The target was bacterial holo-[acyl-carrier-protein] synthase.

Target sequence: MIVGMGIDIVEVARVEALWRENPEAFTRRAFTDIEITYCTGRERPAQHLAARFAVKEAALKALGTGWAQGLGLRDVEVLRDEAGKPSLRLLGAAKTRADALGVTATHVSLSHTEHYACATVILEVR

Starting minibinder sequence: DERRRAELARRIAERVMEVAALSDPAEALRRAREIADELVAQDDPVDFVAVSLRRDARGRVHVTVRIDGRPYRFAR

Predicted complex (target, then binder):
């Protein structure tokens, strides 16, 4: 049963501007070391960062409203499974909220163009 | 244009509610991705669109569509 869902769209240029203005502060607040290593190793890092930023926002929306400003972004980690497909790891307050909802499975899709990144997150109770 | 944004929010919410009725999560994810891809493909100056869905204790589906920060709420 689907108990939560989020869709989020961000401009790549906005995420790139935040990243370029203060790279250390931006990346440390929103991304884990695993995510930074993957994204900055790609040909167009800003698109990959924006896609993960969209995933984090979509996941928080799927969990509902009321999360504290900015702290929840690192609570959602975007990983790759064995097949190279994106997956989620929920940490801290995001994990606590998901457990309270009885979430047993998460589903994520992300994509990006030159100008936009978008993400969809579905939370399931099996 | 408030009327245009409200109409867009209603159409998005209707499609999201159809996705929420699916029992196969892989198909649900694919259909929801199609919504997101269509929104991204529009060359319209809507700066930010965000969608959330939750299911209440009675099994009713609640959808919030935020367009440029303004929420539009739907239930079925």
């Amino acid at each position: 049963m689907i108990v939560g869902m989020g869709i989020d769209i961000v401009e790549v240029a906005r995420v790139e501007a935040l990243w370029r203005e203060n790279p250390e502060a931006f990346t440390r607040r929103a991304f884990t070391d695993i995510e930074i290593t993957y994204c900055t190793g790609r040909e167009r890092p800003a698109q990959h960062l924006a896609a993960r930023f969209a995933v984090k926002e979509a996941a928080l929306k799927a969990l509902g409203t009321g999360w504290a400003q900015g702290l929840g972004l690192r609570d959602v980690e975007v990983l790759r499974d064995e097949a190279g497909k994106p997956s989620l790891r929920l940490l801290g307050a995001a994990k606590t909220r998901a457990d309270a909802l009885g979430v047993t499975a998460t589903h994520v899709s992300l994509s990006h163009t030159e100008h936009y990144a978008c993400a969809t997150v579905i939370l399931e109770v099996r | 244009d408030e009327r245009r944004r409200a109409e867009l929010a209603r159409r998005i919410a209707e499609r999201v509610m159809e996705v929420a009725a699916l029992s196969d999560p892989a198909e649900a994810l694919r259909r929801a991705r199609e919504i997101a891809d269509e929104l991204v493909a529009q060359d319209d100056p809507v700066d930010f669109v965000a969608v959330s869905l939750r299911r209440d204790a009675r099994g009713r589906v609640h959808v919030t569509v935020r367009i440029d920060g303004r929420p539009y709420r739907f239930a079925r």

All structures and binding effects described here were predicted by computation, and none was measured experimentally.

The first candidate carried L22->F, at a binder loop residue that only grazed target I2. The predicted outcome was a much less stable complex than with the starting design, which remained the baseline. No reliable binding pose emerged, and the slight original contact did not explain so large a loss.

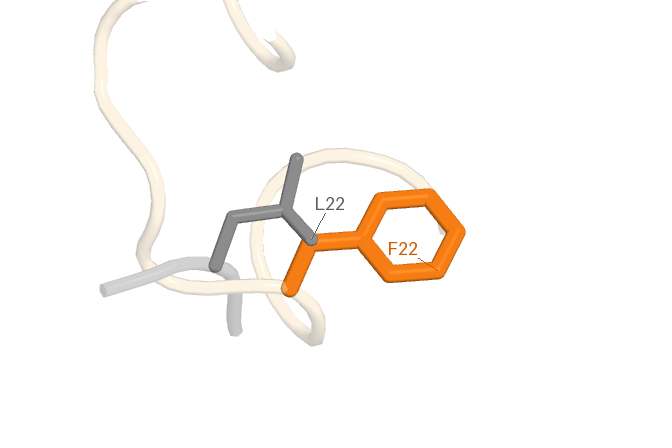
Binder edit L22->F is shown with the old side chain in gray and the new one in orange, with no target residue (otherwise blue) near enough to draw. The close-ups each come from a single predicted structure, whose polar contacts are dashed; the text goes by what most predictions agree on, which may be fewer bonds.

The next candidate combined R33->S, in a helix 2 residue that brushed target S109, L110, S111 and T120, with D47->W, in a loop residue lacking steady target contact. The pair was likely a major setback for predicted binding. The binder could not be placed with confidence, and the effects of the two edits could not be separated.

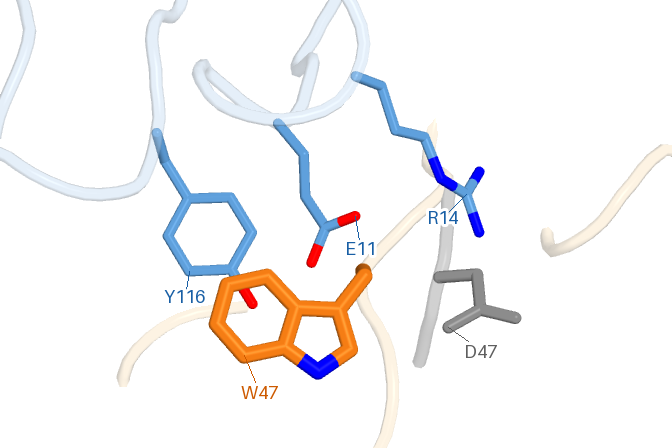
D47->W is overlaid on the baseline pose, near target E11, R14 and Y116.

I35->K replaced a helix 2 isoleucine that lightly touched target I7. Against the baseline, it was predicted to lose heavily on binding. No dependable pose was found; a charged lysine may have been poorly suited to the nonpolar surroundings of target I7.

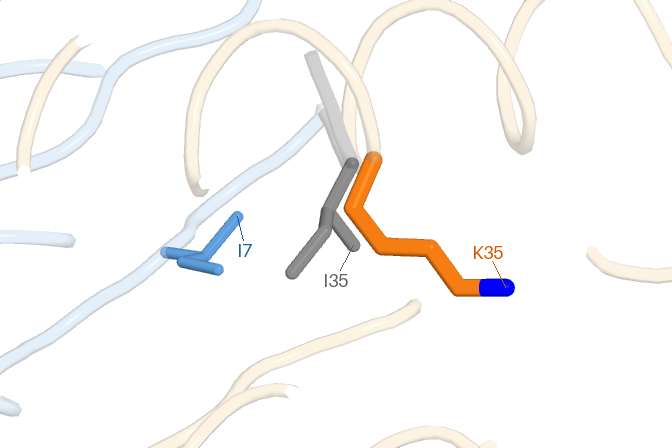
I35->K is shown with target I7.

A28->I and A32->K enlarged two alanines in helix 2. Binder A28 had marginal contact with target I2 and I122, while A32 rested on target M5 and T120. The modelled interface after these edits was far less stable, with no well-defined pose. Crowding where the helix lay against the target's strands was a plausible cause, though neither edit was tested alone.

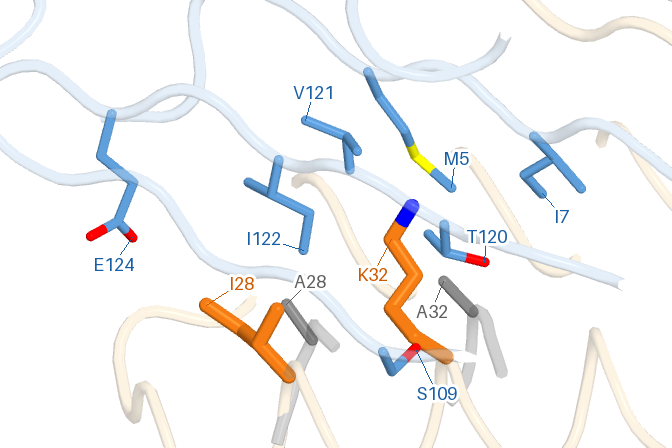
A32->K and A28->I are shown with target M5, I7, S109, T120, V121, I122 and E124.

D47->L exchanged the binder's loop aspartate, which had no persistent target partner, for a hydrophobic residue. This variant was expected to lose much of its affinity for the target. Its placement was uncertain, and the contacts offered no explanation.

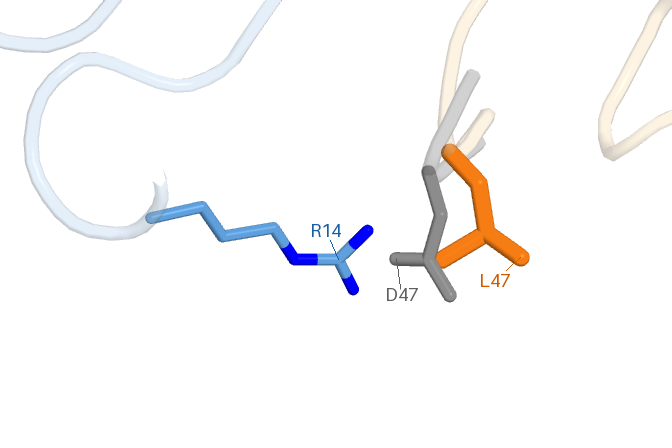
D47->L is overlaid on the baseline pose, near target R14.

A20->Y, at a helix 1 position that skimmed target I2, was paired with D47->W at the unengaged loop aspartate. With these edits, the binder ended up with far worse predicted binding and no trustworthy pose. Both candidates containing D47->W had thus fared badly, but each had a second edit, so the tryptophan could not be singled out.

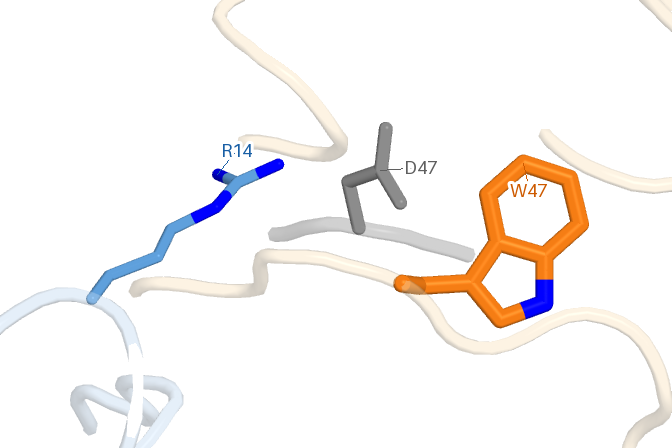
D47->W from this pair is overlaid on the baseline pose, near target R14.

A20->N and D47->E placed polar side chains at the same binder positions, the first next to target I2 and the second without a regular partner. The computed outcome was strong destabilization of the complex. Binder N20 grazed target I2 and M5, E47 lay against target E11, and binder R55 lost its hydrogen bond to the target I2 backbone. Repulsion between the glutamates and the missing bond may both have contributed.

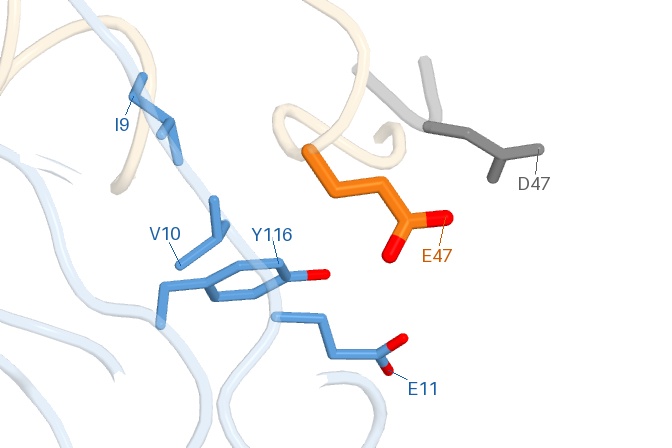
D47->E is shown with target I9, V10, E11 and Y116, with the old binder overlaid on the new pose.

L53->V shortened a residue in binder strand 1 that packed against target G4 and M5 and shared a backbone hydrogen bond with M5. The edit was likely a severe setback for modelled binding. No convincing pose remained. Valine generally suits strands, so the loss may have reflected its shorter reach toward the surface around target G4, which has no side chain to meet it.

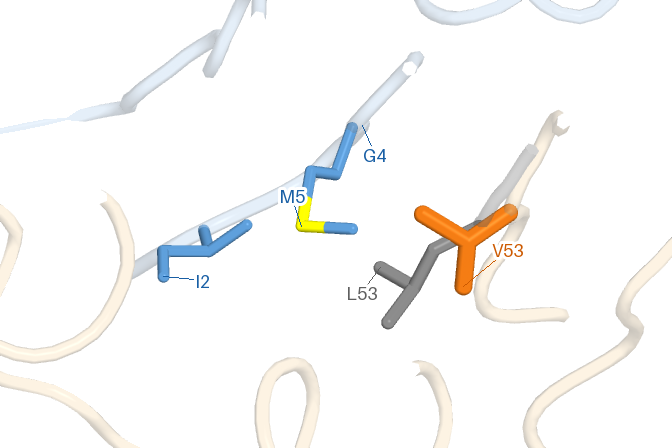
L53->V is shown with target I2, G4 and M5.

L22->N and L39->H made two binder leucines polar. L22 had only brushed target I2, whereas L39, in helix 2, sat against target I9. Relative to the baseline, the pair lost by a wide margin on predicted binding, and the complex could not be modelled confidently. Weaker hydrophobic packing at target I9 was one possible cause, but position 22 had already proved sensitive by itself.

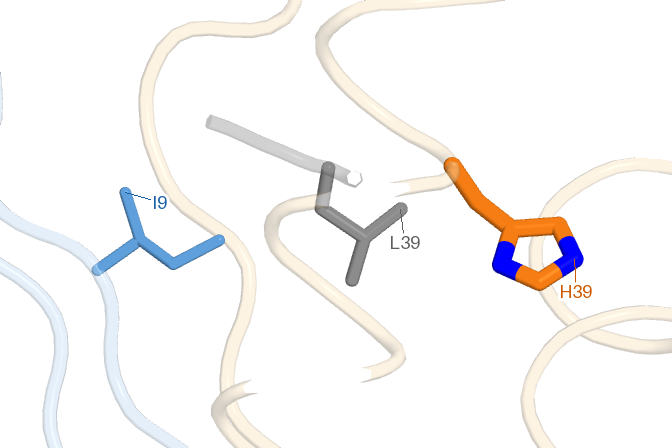
L39->H is overlaid on the baseline pose, beside target I9.

S23->N altered a binder loop residue with no sustained target contact. The interface after this edit was predicted to be more stable, and the candidate became the baseline. N23 made no sustained contact either, so direct interactions did not account for the gain. An effect on the shape of the loop between the helices was conceivable.

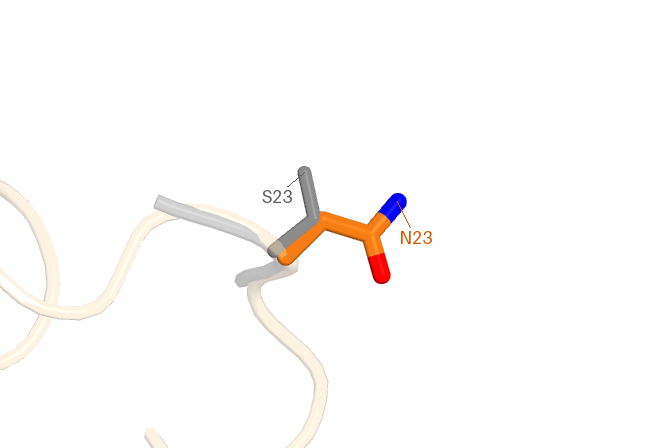
S23->N is shown with no target residue close enough to draw.

R55->D reversed the charge of a strand 1 residue that lay against target M1 and V3 and hydrogen-bonded to the backbones of target I2 and V3. The variant was expected to keep roughly the baseline's affinity and was not retained. The pose shifted, with D55 forming a salt bridge to target R97. Binder D43 gained a hydrogen bond to target Y116, D47 a backbone bond to target I9, and F48 packing against target D8. Meanwhile, binder V51 lost its backbone bond and packing with target I7, and S52 left target K61. These gains and losses apparently offset one another.

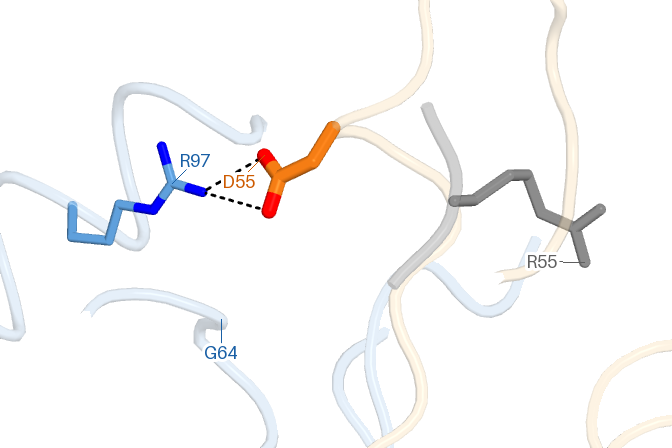
R55->D is shown with target G64 and R97, with the old binder overlaid on the new pose.

A32->I, at the helix 2 alanine resting on target T120, was combined with P45->M, at a loop proline without steady target contact. The binder ended up binding much worse in the prediction. I32 reached target M5, I7 and T120, and M45 grazed target Y116, but binder L29 lost its packing with target T120, as did V40 with target C118. The branched isoleucine may have propped the helix away from the target, although removing the proline could also have mattered.

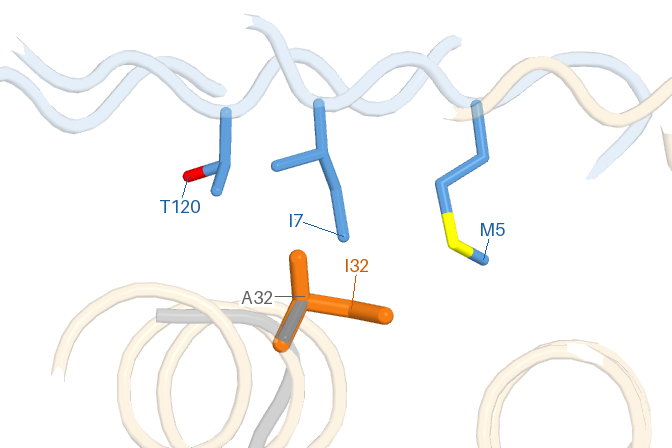
A32->I is shown with target M5, I7 and T120.

S52->Q and R54->I both fell in binder strand 1, where S52 had contacted target K61 and R54 had scarcely reached target V3. The predicted outcome was a more stable complex, and both edits joined S23->N in the baseline. Q52 packed against target K61 and W67, hydrogen-bonding to the K61 backbone and to W67, while I54 settled on target G64. Elsewhere, binder D37 gained a hydrogen bond to target S111, P45 met target Y116, and A50 met target W67. The longer amide and the nonpolar isoleucine plausibly engaged the target's helix end and adjoining loop more fully, though their separate shares were unknown.

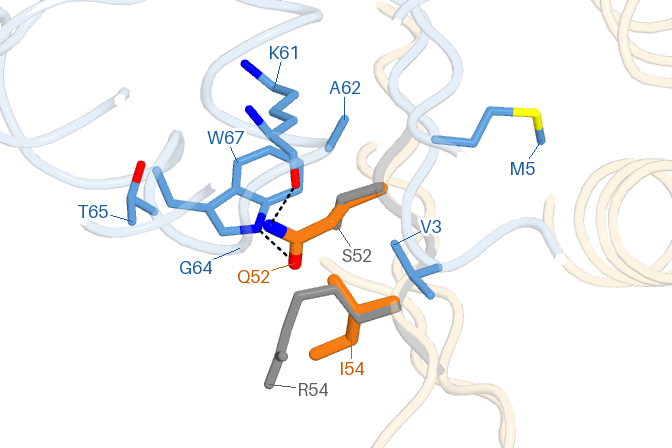
S52->Q and R54->I are shown with target V3, M5, K61, A62, G64, T65 and W67.

I35->W and A36->Y put aromatic rings at helix 2 positions that had packed against target I7 and C118, respectively. The pair was likely a setback for computed binding. Y36 contacted target I9 and C118, but W35 found no stable partner. Binder N23 gained packing with target M1 and hydrogen bonds to the M1 and I2 backbones, whereas binder V16, D37 and L39 lost their respective interactions with target M5, S111 and I9. The added bulk may have changed how the helices were seated.

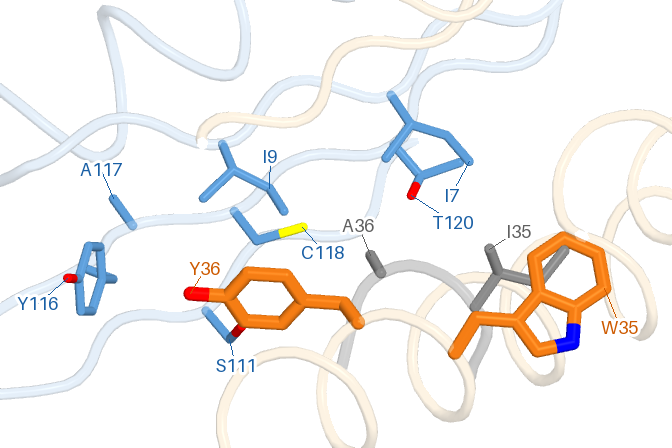
A36->Y and I35->W are shown with target I7, I9, S111, Y116, A117, C118 and T120.

F48->T changed a binder loop residue with no lasting target contact, and A50->S a strand 1 residue lying against target K61 and W67. Against the baseline, the pair likely tied on predicted binding and was not kept. T48 brushed target I9, and S50 retained only target K61. Binder V49 gained a backbone hydrogen bond with target I9, perhaps balancing the packing lost at target W67 and between binder V40 and target C118.

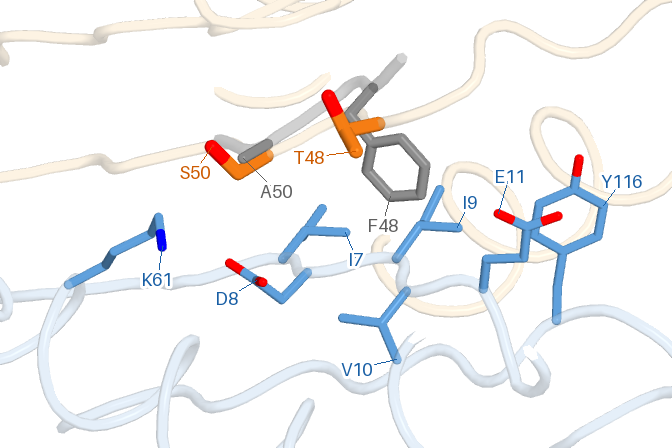
A50->S and F48->T are shown with target I7, D8, I9, V10, E11, K61 and Y116.

D37->E lengthened the helix 2 side chain that hydrogen-bonded to target S111. The modelled interface was about as stable as before, and the baseline stood. E37 lacked the bond and only skimmed target S111 and C118, suggesting that this bond contributed little.

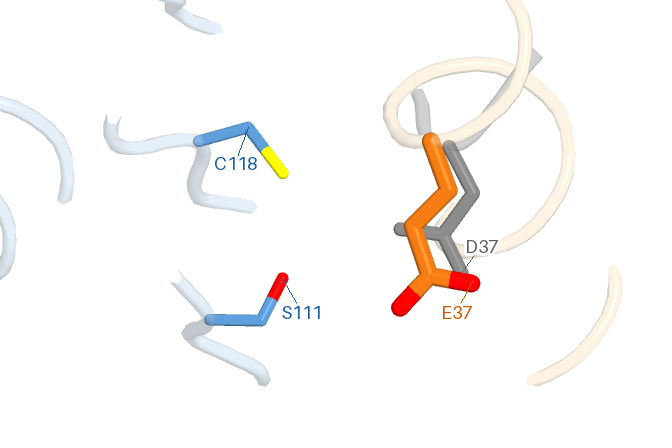
D37->E is shown with target S111 and C118.

V49->I enlarged a strand 1 residue in marginal contact with target I9. The variant was predicted to retain about the same affinity and was not adopted. I49 formed a backbone hydrogen bond with target I9, an interaction that does not involve the side chain and seemed to bring little net benefit.

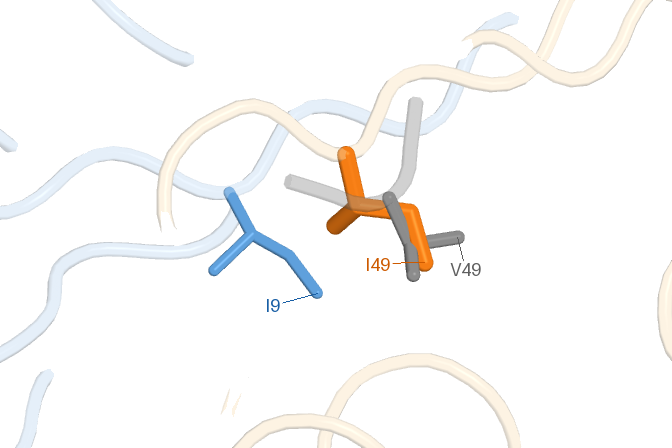
V49->I is shown with target I9.

L29->A and Q52->T shortened two binder side chains. L29, in helix 2, had nestled among target H107, V108, S109, T120 and I122, and Q52 had packed and hydrogen-bonded with target K61 and W67. The binder ended up with worse predicted binding. A29 only grazed target H107 and I122, and T52 kept just the packing against target K61. Binder F48 reached target E11, but V40 and P45 left target Y116, and A50 left target W67. Reduced hydrophobic burial and the lost glutamine bonds were both plausible causes.

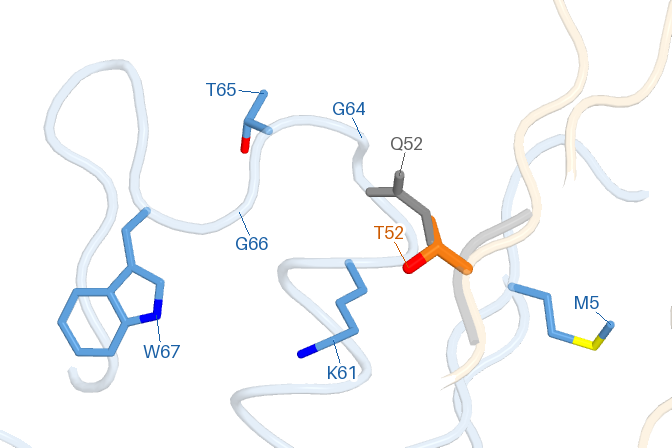
Q52->T is shown with target M5, K61, G64, T65, G66 and W67.

A32->N, at the binder alanine facing target T120, was paired with D47->L, at the loop aspartate without a steady partner. The computed outcome was a complex of essentially unchanged stability, and the edits were not carried forward. N32 packed against target I7 and T120 and hydrogen-bonded to T120, while L47 met target Y116. Target I9 gained packing from binder A36 and a backbone bond with V49, but binder V16, I35 and D37 lost their respective interactions with target M5, I7 and S111. The asparagine's bond may have compensated for its size. Since D47->L alone had been very unfavorable in the starting design, its effect appeared to depend on the surrounding sequence.

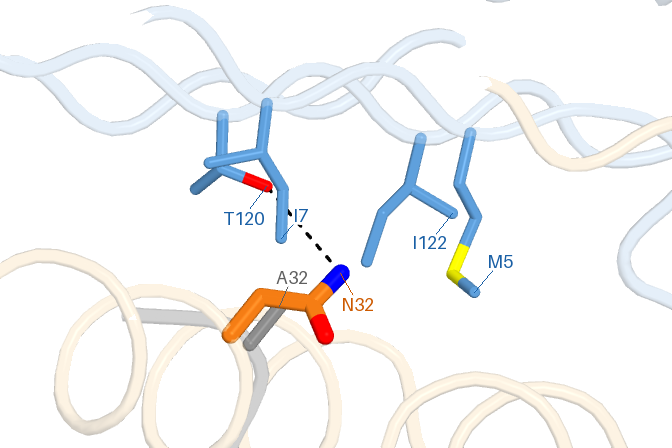
A32->N is shown with target M5, I7, T120 and I122.

The best design overall carried S23->N, S52->Q and R54->I. It had a confidently modelled interface and was predicted to bind far better than the starting design.

Final sequence: DERRRAELARRIAERVMEVAALNDPAEALRRAREIADELVAQDDPVDFVAVQLIRDARGRVHVTVRIDGRPYRFAR

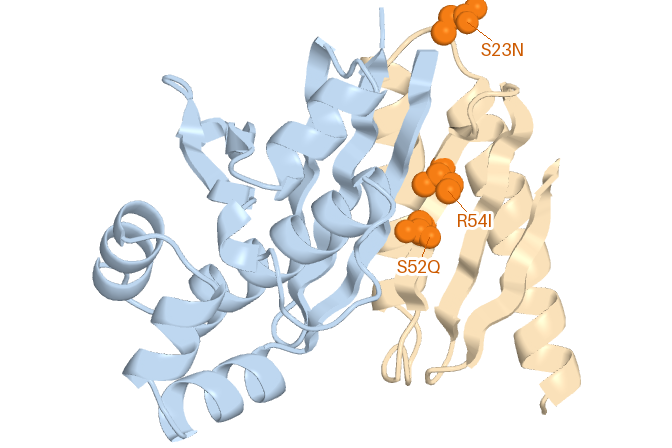
The whole final complex is shown with the target in pale blue, the binder in pale orange, and the side chains changed by S23->N, S52->Q and R54->I as orange spheres.

The predictions favored a binder that paired a strand with the target's N-terminal strand and covered the adjacent surface with a largely hydrophobic helix face. Binder V51, L53 and R55 made backbone hydrogen bonds with target I7, M5 and V3, respectively, and leucine was strongly preferred to valine at 53. Along helix 2, P25 and L29 covered the region around target H107, small A32 and A36 fitted against target T120 and C118, and I35, L39 and V40 supplied aliphatic packing around target I7 and I9.

Predicted binding improved with glutamine at binder position 52, long enough to hydrogen-bond to target K61 and W67, together with isoleucine at 54 over target G64. Binder A50, T64 and R66 also packed around target W67. Asparagine was favored at binder position 23 for reasons the contacts did not reveal, while conservative edits at 37 and 49 were neutral.

The predictions argued against lysine at binder position 35 and phenylalanine at 22. With less certainty, because the edits came in pairs, they also disfavored bulky residues at 32, 35 and 36, shorter side chains at 29 and 52, histidine at 39, and a glutamate at 47 reaching toward target E11.